Scientist: The target is NrdI, a flavodoxin-like protein from Escherichia coli O7:K1, and the binder is a nanobody.

Target sequence: MSQLVYFSSSSENTQRFIERLGLPAVRIPLNERERIQVDEPYILIVPSYGGGGTTGAVPRQVIRFLNDEHNRALLRGVIASGNRNFGEAYGRAGDVIARKCGVPWLYRFELMGTQSDIENVRKGVTEFWQRQPQNA

Starting nanobody: EVQLVESGGGLVQPGGSLTLSCAASGSDLEYSYMAWYRQAPGKKRELVAGISSDGNTNYADSVKGRFTISRDNAKNSVYLQMNSLRAEDTAVYYCAVNPYYNGFPDHWGQGTLVTVSS

What site are we looking at?

Colleague: A surface of helices, loops and strand, largely in the target's C-terminal half. The structures and binding effects, however plausible, are computed rather than measured. Numbering runs sequentially along each chain, without an antibody scheme. Each variant comes from the best design so far, the parent. Initially that is the starting nanobody, which has no reliable docked position.

Scientist: What verdict would you give S52D/F104M, in CDR2 and CDR3?

Colleague: Neutral; predicted binding stays equally poor. Adding an acid and replacing a ring with a flexible chain yields no dependable pose, so there are no contacts to interpret.

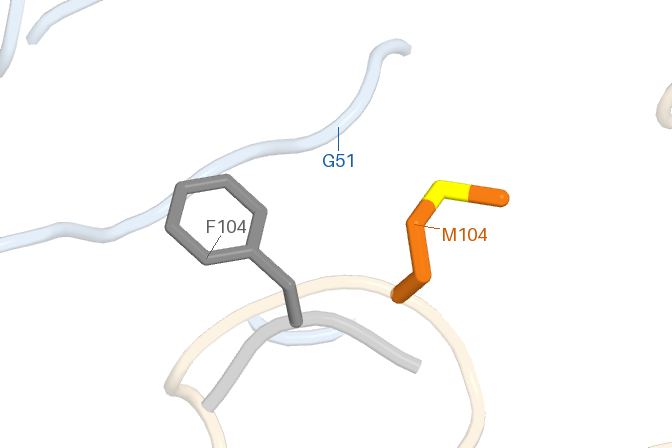
F104M near target G51, with the old binder laid onto the new pose, the old side chain gray, the new one orange and the target blue. Here and below, any dashes link polar atoms that lie close in one sampled model; only those that persist from model to model count as bonds in the text.

Scientist: Does S52V/N56T reduce binding?

Colleague: No, the prediction holds at the same poor level. With two beta-branched residues in CDR2, the nanobody's placement remains uncertain.

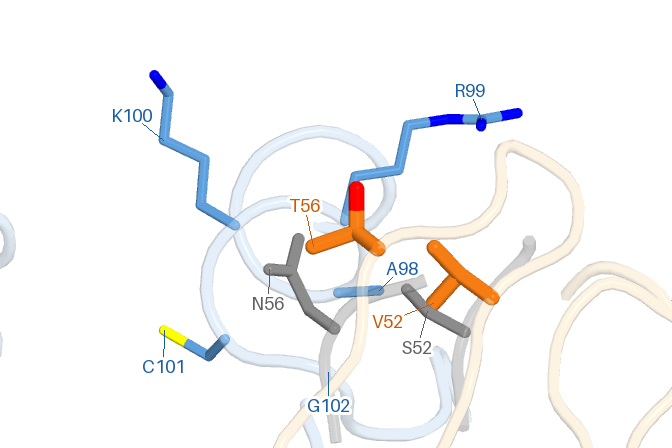
S52V/N56T beside target residues A98 to G102.

Scientist: With Y33W, would you call the binder stronger or weaker?

Colleague: Neither; it is predicted to be just as poor. A larger aromatic ring in CDR1 does not settle the docking.

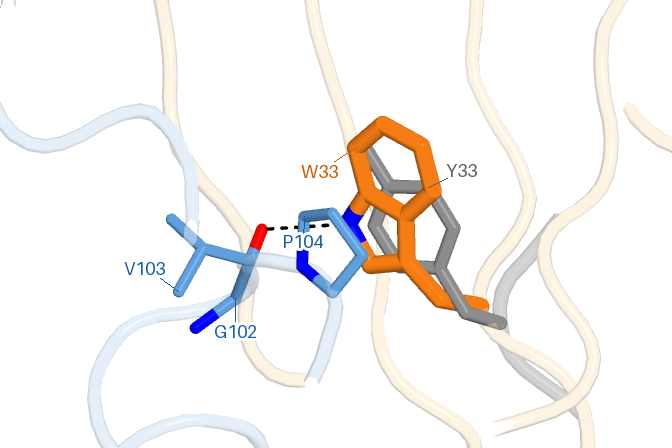
Y33W beside target G102, V103 and P104.

Scientist: What is your verdict on N58S/F104M?

Colleague: Neutral; computed binding is flat. Shortening a polar CDR2 side chain alongside the CDR3 methionine leaves the pose unresolved. The starting design remains the parent.

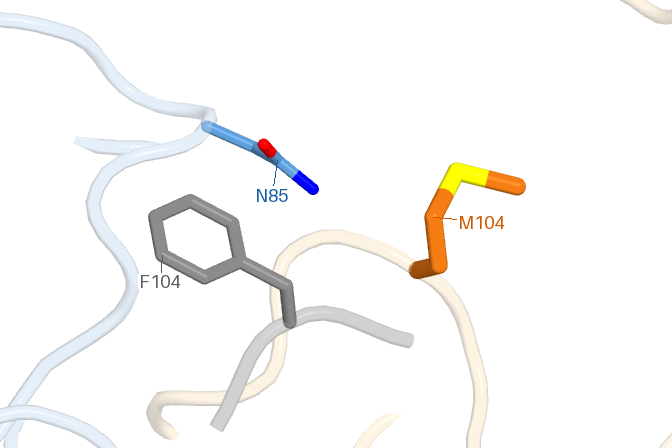
F104M near target N85, with the old binder laid onto the new pose.

Scientist: Does Y100P/Y101G reduce binding?

Colleague: No, predicted binding increases greatly, and this becomes the parent. A defined pose appears: in CDR3, P100 rests against target W105, and G101 forms backbone-to-backbone hydrogen bonds with target W105 and R108. Proline restricts the loop, while glycine permits unusual turns and close approach. Replacing two bulky tyrosines may therefore let the backbones meet, though neither mutation can be credited alone.

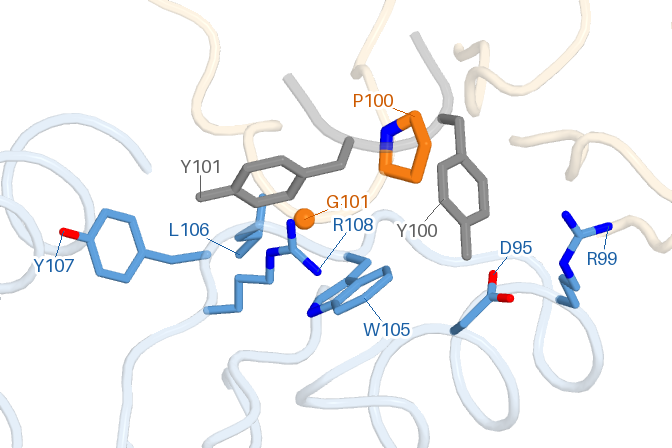
Y100P/Y101G with target D95, R99 and W105 to R108.

Scientist: Would N56D/G103M give a stronger or weaker binder?

Colleague: Much weaker, by prediction. In the parent, N56 in CDR2 hydrogen-bonds to the backbone of target R99, and G103 in CDR3 pairs its backbone with target L106. The variant has no trustworthy pose. Methionine may obstruct that pairing, or aspartate may fail because it cannot donate a hydrogen bond as asparagine does.

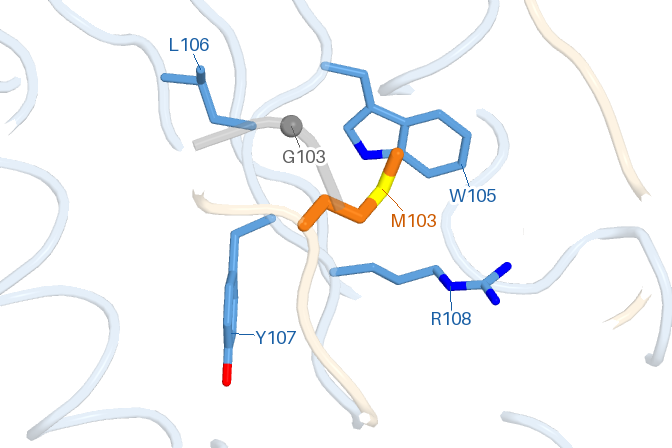
G103M beside target W105, L106, Y107 and R108.

Scientist: How would you judge N98L/P99Y, in CDR3?

Colleague: Unfavourable; modelled binding goes down. Before and after, binder position 98 lies against target P104 and position 99 only grazes target W105. Framework Q39 and R45 even gain hydrogen bonds to target Q132 and R131, respectively. The contacts don't explain the decline, though losing proline might loosen the loop.

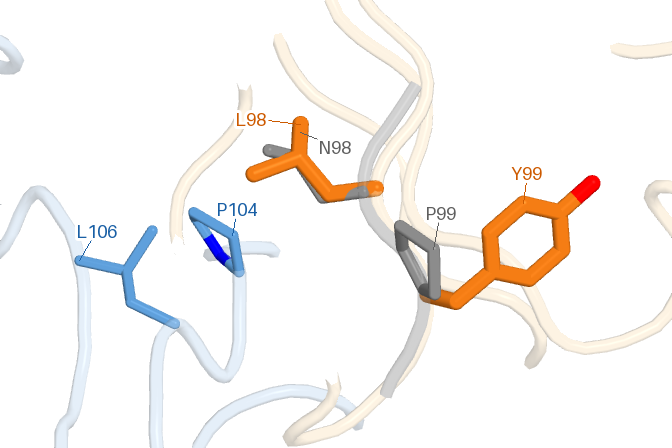
N98L/P99Y near target P104 and L106.

Scientist: Does E30R/N58R reduce binding?

Colleague: No, it is predicted to increase it, and both mutations carry forward. In CDR2, N58 simply lies against target G102. Arginine keeps that contact and hydrogen-bonds to the backbone of target R72, A73, L75 and C101. Its long, donor-rich side chain suits backbone carbonyls, apparently outweighing the nearby positive charge of target R76. Position 30 in CDR1 makes no lasting contact either way, so R58 is the likelier cause, although this variant doesn't isolate it.

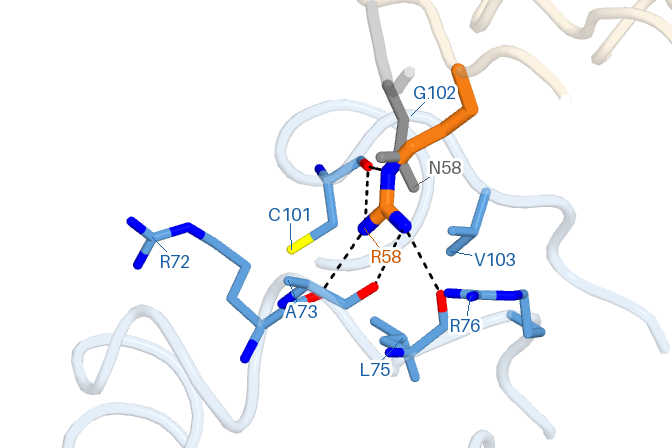
N58R among target R72, A73, L75, R76 and C101 to V103.

Scientist: If R58E is made, is the result stronger or weaker?

Colleague: Far weaker in the prediction. Glutamate loses arginine's hydrogen bonds and merely brushes the target around L75 and G102. Binder G101 also loses its bond to target R108, and new contacts from binder L47, S52 and S53 don't compensate. An acid might look attractive beside target R76, but this spot seems to need hydrogen-bond donors more than an opposite charge.

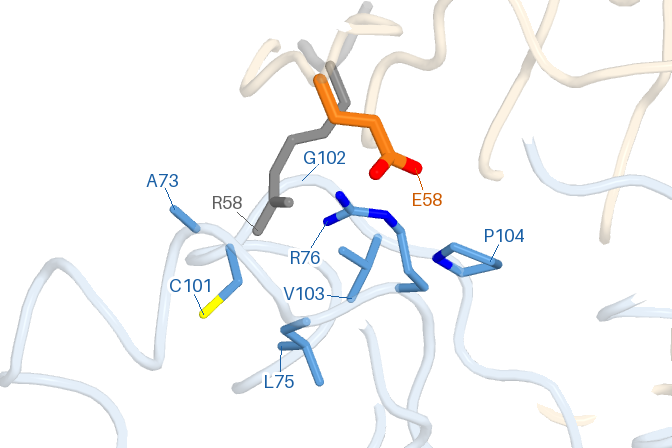
R58E among target A73, L75, R76 and C101 to P104.

Scientist: What verdict does D54E/P100K get?

Colleague: Neutral; expected binding is about level, so the parent stays. In CDR2, D54 forms a salt bridge with target R99, and the longer glutamate reaches target K100 as well. In CDR3, however, lysine gives up proline's contact with target W105, and G101 loses its backbone bonds, while binder N102 settles against target W105 and R108. Gains and losses may cancel.

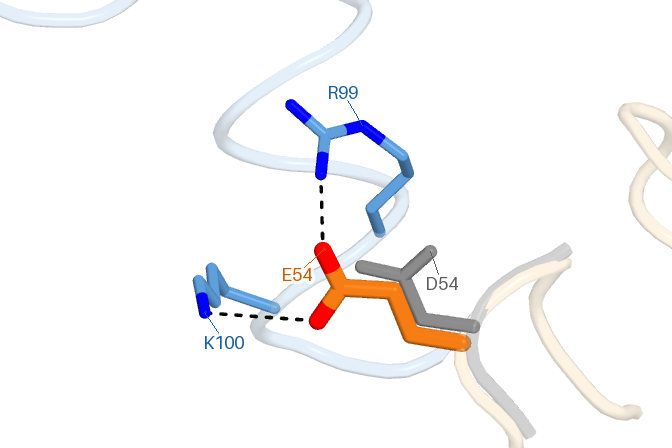
D54E beside target R99 and K100.

Scientist: Does N98F reduce binding?

Colleague: No, computed binding holds. Phenylalanine keeps the contact with target P104 and extends to L106, but the extra hydrophobic contact brings no clear benefit, and it isn't kept.

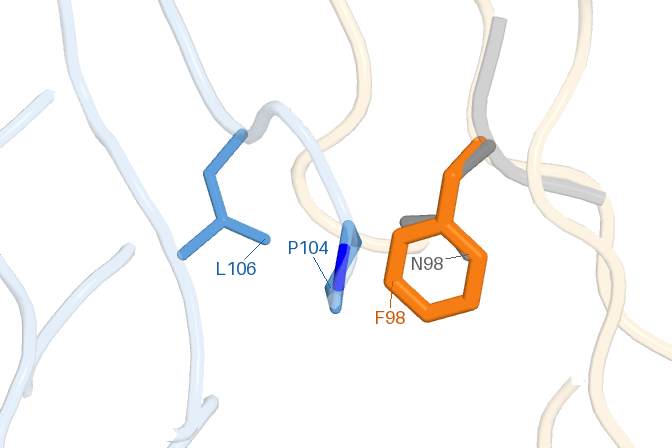
N98F beside target P104 and L106.

Scientist: And N98E: stronger or weaker?

Colleague: Neither; it is predicted to be comparable to the parent, which stays. Glutamate also rests on target P104, while binder Y33 loses its packing against target G102. Position 98 appears to tolerate quite different chemistry.

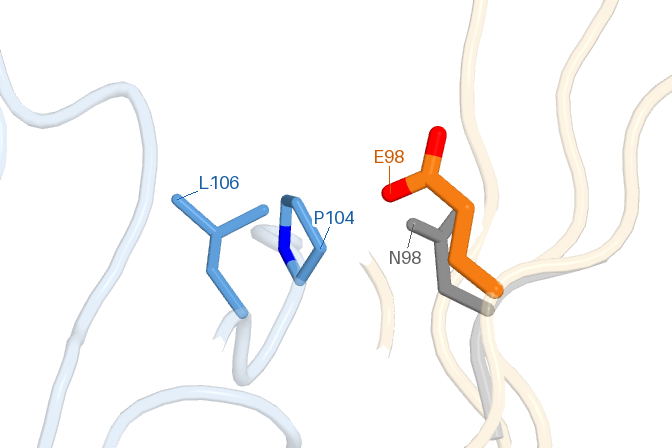
N98E beside target P104 and L106.

Scientist: What verdict would you give D54A?

Colleague: Mildly favourable; predicted binding edges up, making this the parent. Alanine gives up the salt bridge to target R99 but still packs against it. Meanwhile, binder S53 gains a hydrogen bond to that arginine, and binder N56 meets target K100. An exposed salt bridge often contributes little, and the smaller side chain may let CDR2 sit closer.

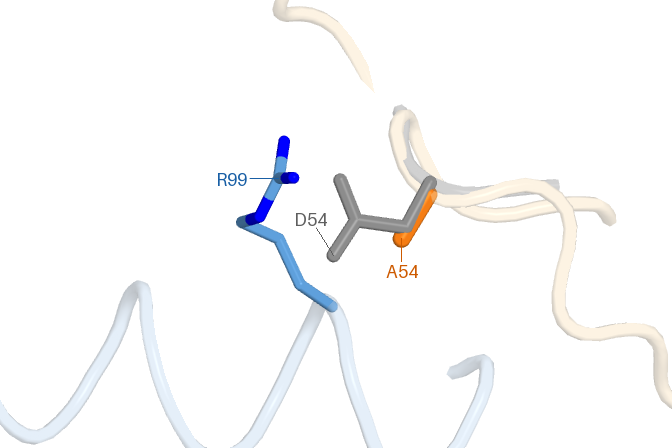
D54A beside target R99.

Scientist: Does N98L/D106I reduce binding?

Colleague: No, modelled binding rises slightly, and both CDR3 mutations are kept. Leucine lies on target P104 as asparagine does. Isoleucine trades a salt bridge with target R131 for a glancing contact, and binder Y33 gains a hydrogen bond to the backbone of target G102. The credit can't be divided, but tolerance of leucine here suggests P99Y is the trouble in N98L/P99Y.

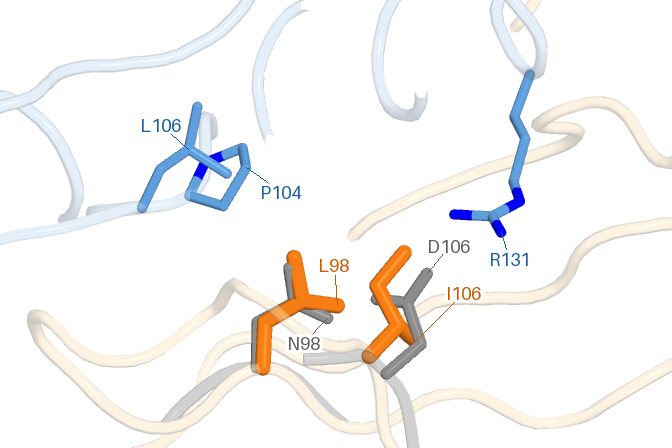
N98L/D106I with target P104, L106 and R131.

Scientist: Would L29I make it stronger or weaker?

Colleague: Neither; the prediction is about the same. This CDR1 position has no persistent target contact with either isomer. Binder F104 picks up a contact with target F128, to no evident advantage, and the parent stays.

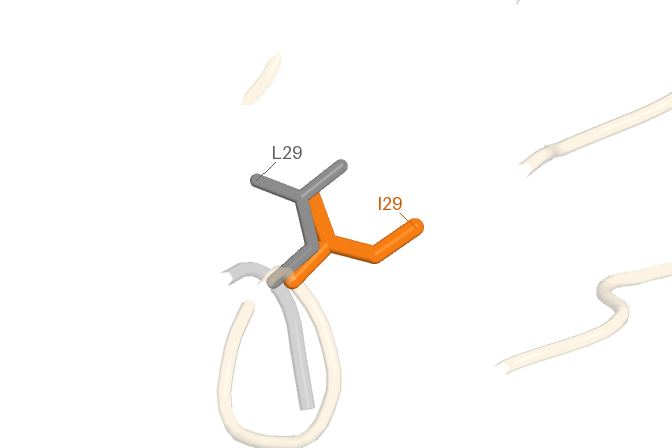
L29I, with no target residue close enough to be drawn.

Scientist: How would you judge D28S/P105K?

Colleague: Slightly favourable; computed binding goes up a little, and this becomes the parent. Neither position 28 in CDR1 nor 105 in CDR3 engages the target steadily, before or after. However, binder G103 gains a backbone bond with target W105, and binder F104 reaches target I79. Removing proline may let those neighbours adjust, though D28S could contribute too.

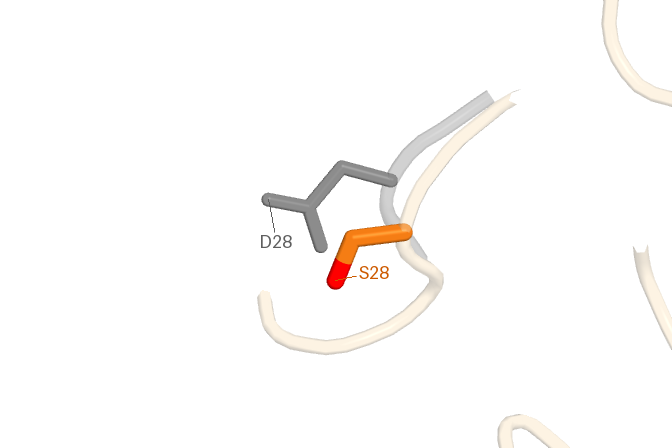
D28S, with no target residue close enough to be drawn.

Scientist: Does R58N/I106G reduce binding?

Colleague: Yes, predicted binding falls sharply. Of arginine's hydrogen bonds, the shorter asparagine keeps only that to target L75. Glycine grazes target A136 instead of R131. The framework contacts also change: Y37 and L47 lose target R131, and E46 loses target P133, despite new contacts from binder Q39 and R45. Losing arginine fits the other results at position 58, but glycine's flexibility may add to the damage.

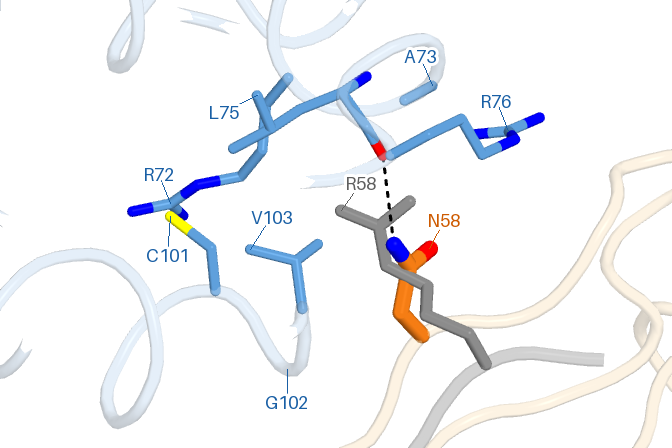
R58N among target R72, A73, L75, R76 and C101 to V103.

Scientist: Which design is best overall?

Colleague: The one carrying D28S/E30R/D54A/N58R/N98L/Y100P/Y101G/P105K/D106I. It has a confidently modelled interface and is predicted to bind far better than the start.

Its sequence: EVQLVESGGGLVQPGGSLTLSCAASGSSLRYSYMAWYRQAPGKKRELVAGISSAGNTRYADSVKGRFTISRDNAKNSVYLQMNSLRAEDTAVYYCAVLPPGNGFKIHWGQGTLVTVSS

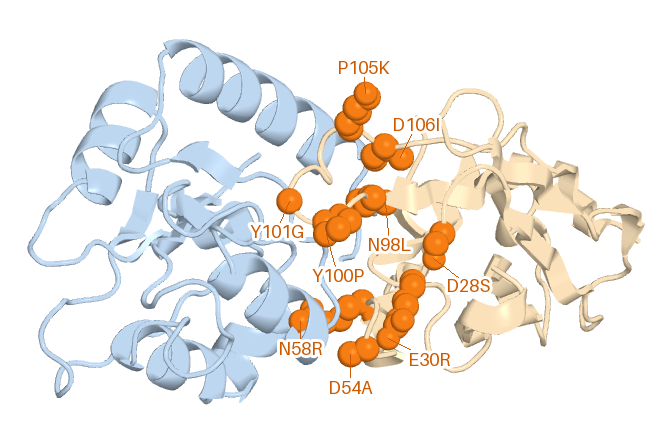
The whole final complex, with the target pale blue, the binder pale orange and side chains that differ from the start as orange spheres.

Scientist: So what does this target want from a binder?

Colleague: The predictions chiefly favour hydrogen bonds to its backbone. In CDR3, that means proline at 100 against target W105, and glycines at 101 and 103 pairing with target W105, L106 and R108. Beside them, binder F104 fills a hydrophobic patch including target I79, L106, Y107, V121 and V125. In CDR2, they favour a long donor, arginine, at 58 and, more modestly, a small residue at 54, with polar S52, S53 and N56 engaging target R99. Binder Y33 covers target G102 to P104, while the framework meets target R131 and P133.

Binder position 98 is permissive, and the salt bridges from 54 and 106 appear dispensable. The predictions argue against an acid at 58, and against the pairs R58N/I106G, N56D/G103M and N98L/P99Y. They favour preserving the donors in CDR2 and the close backbone approach of CDR3 over matching the target's positive charges with acids.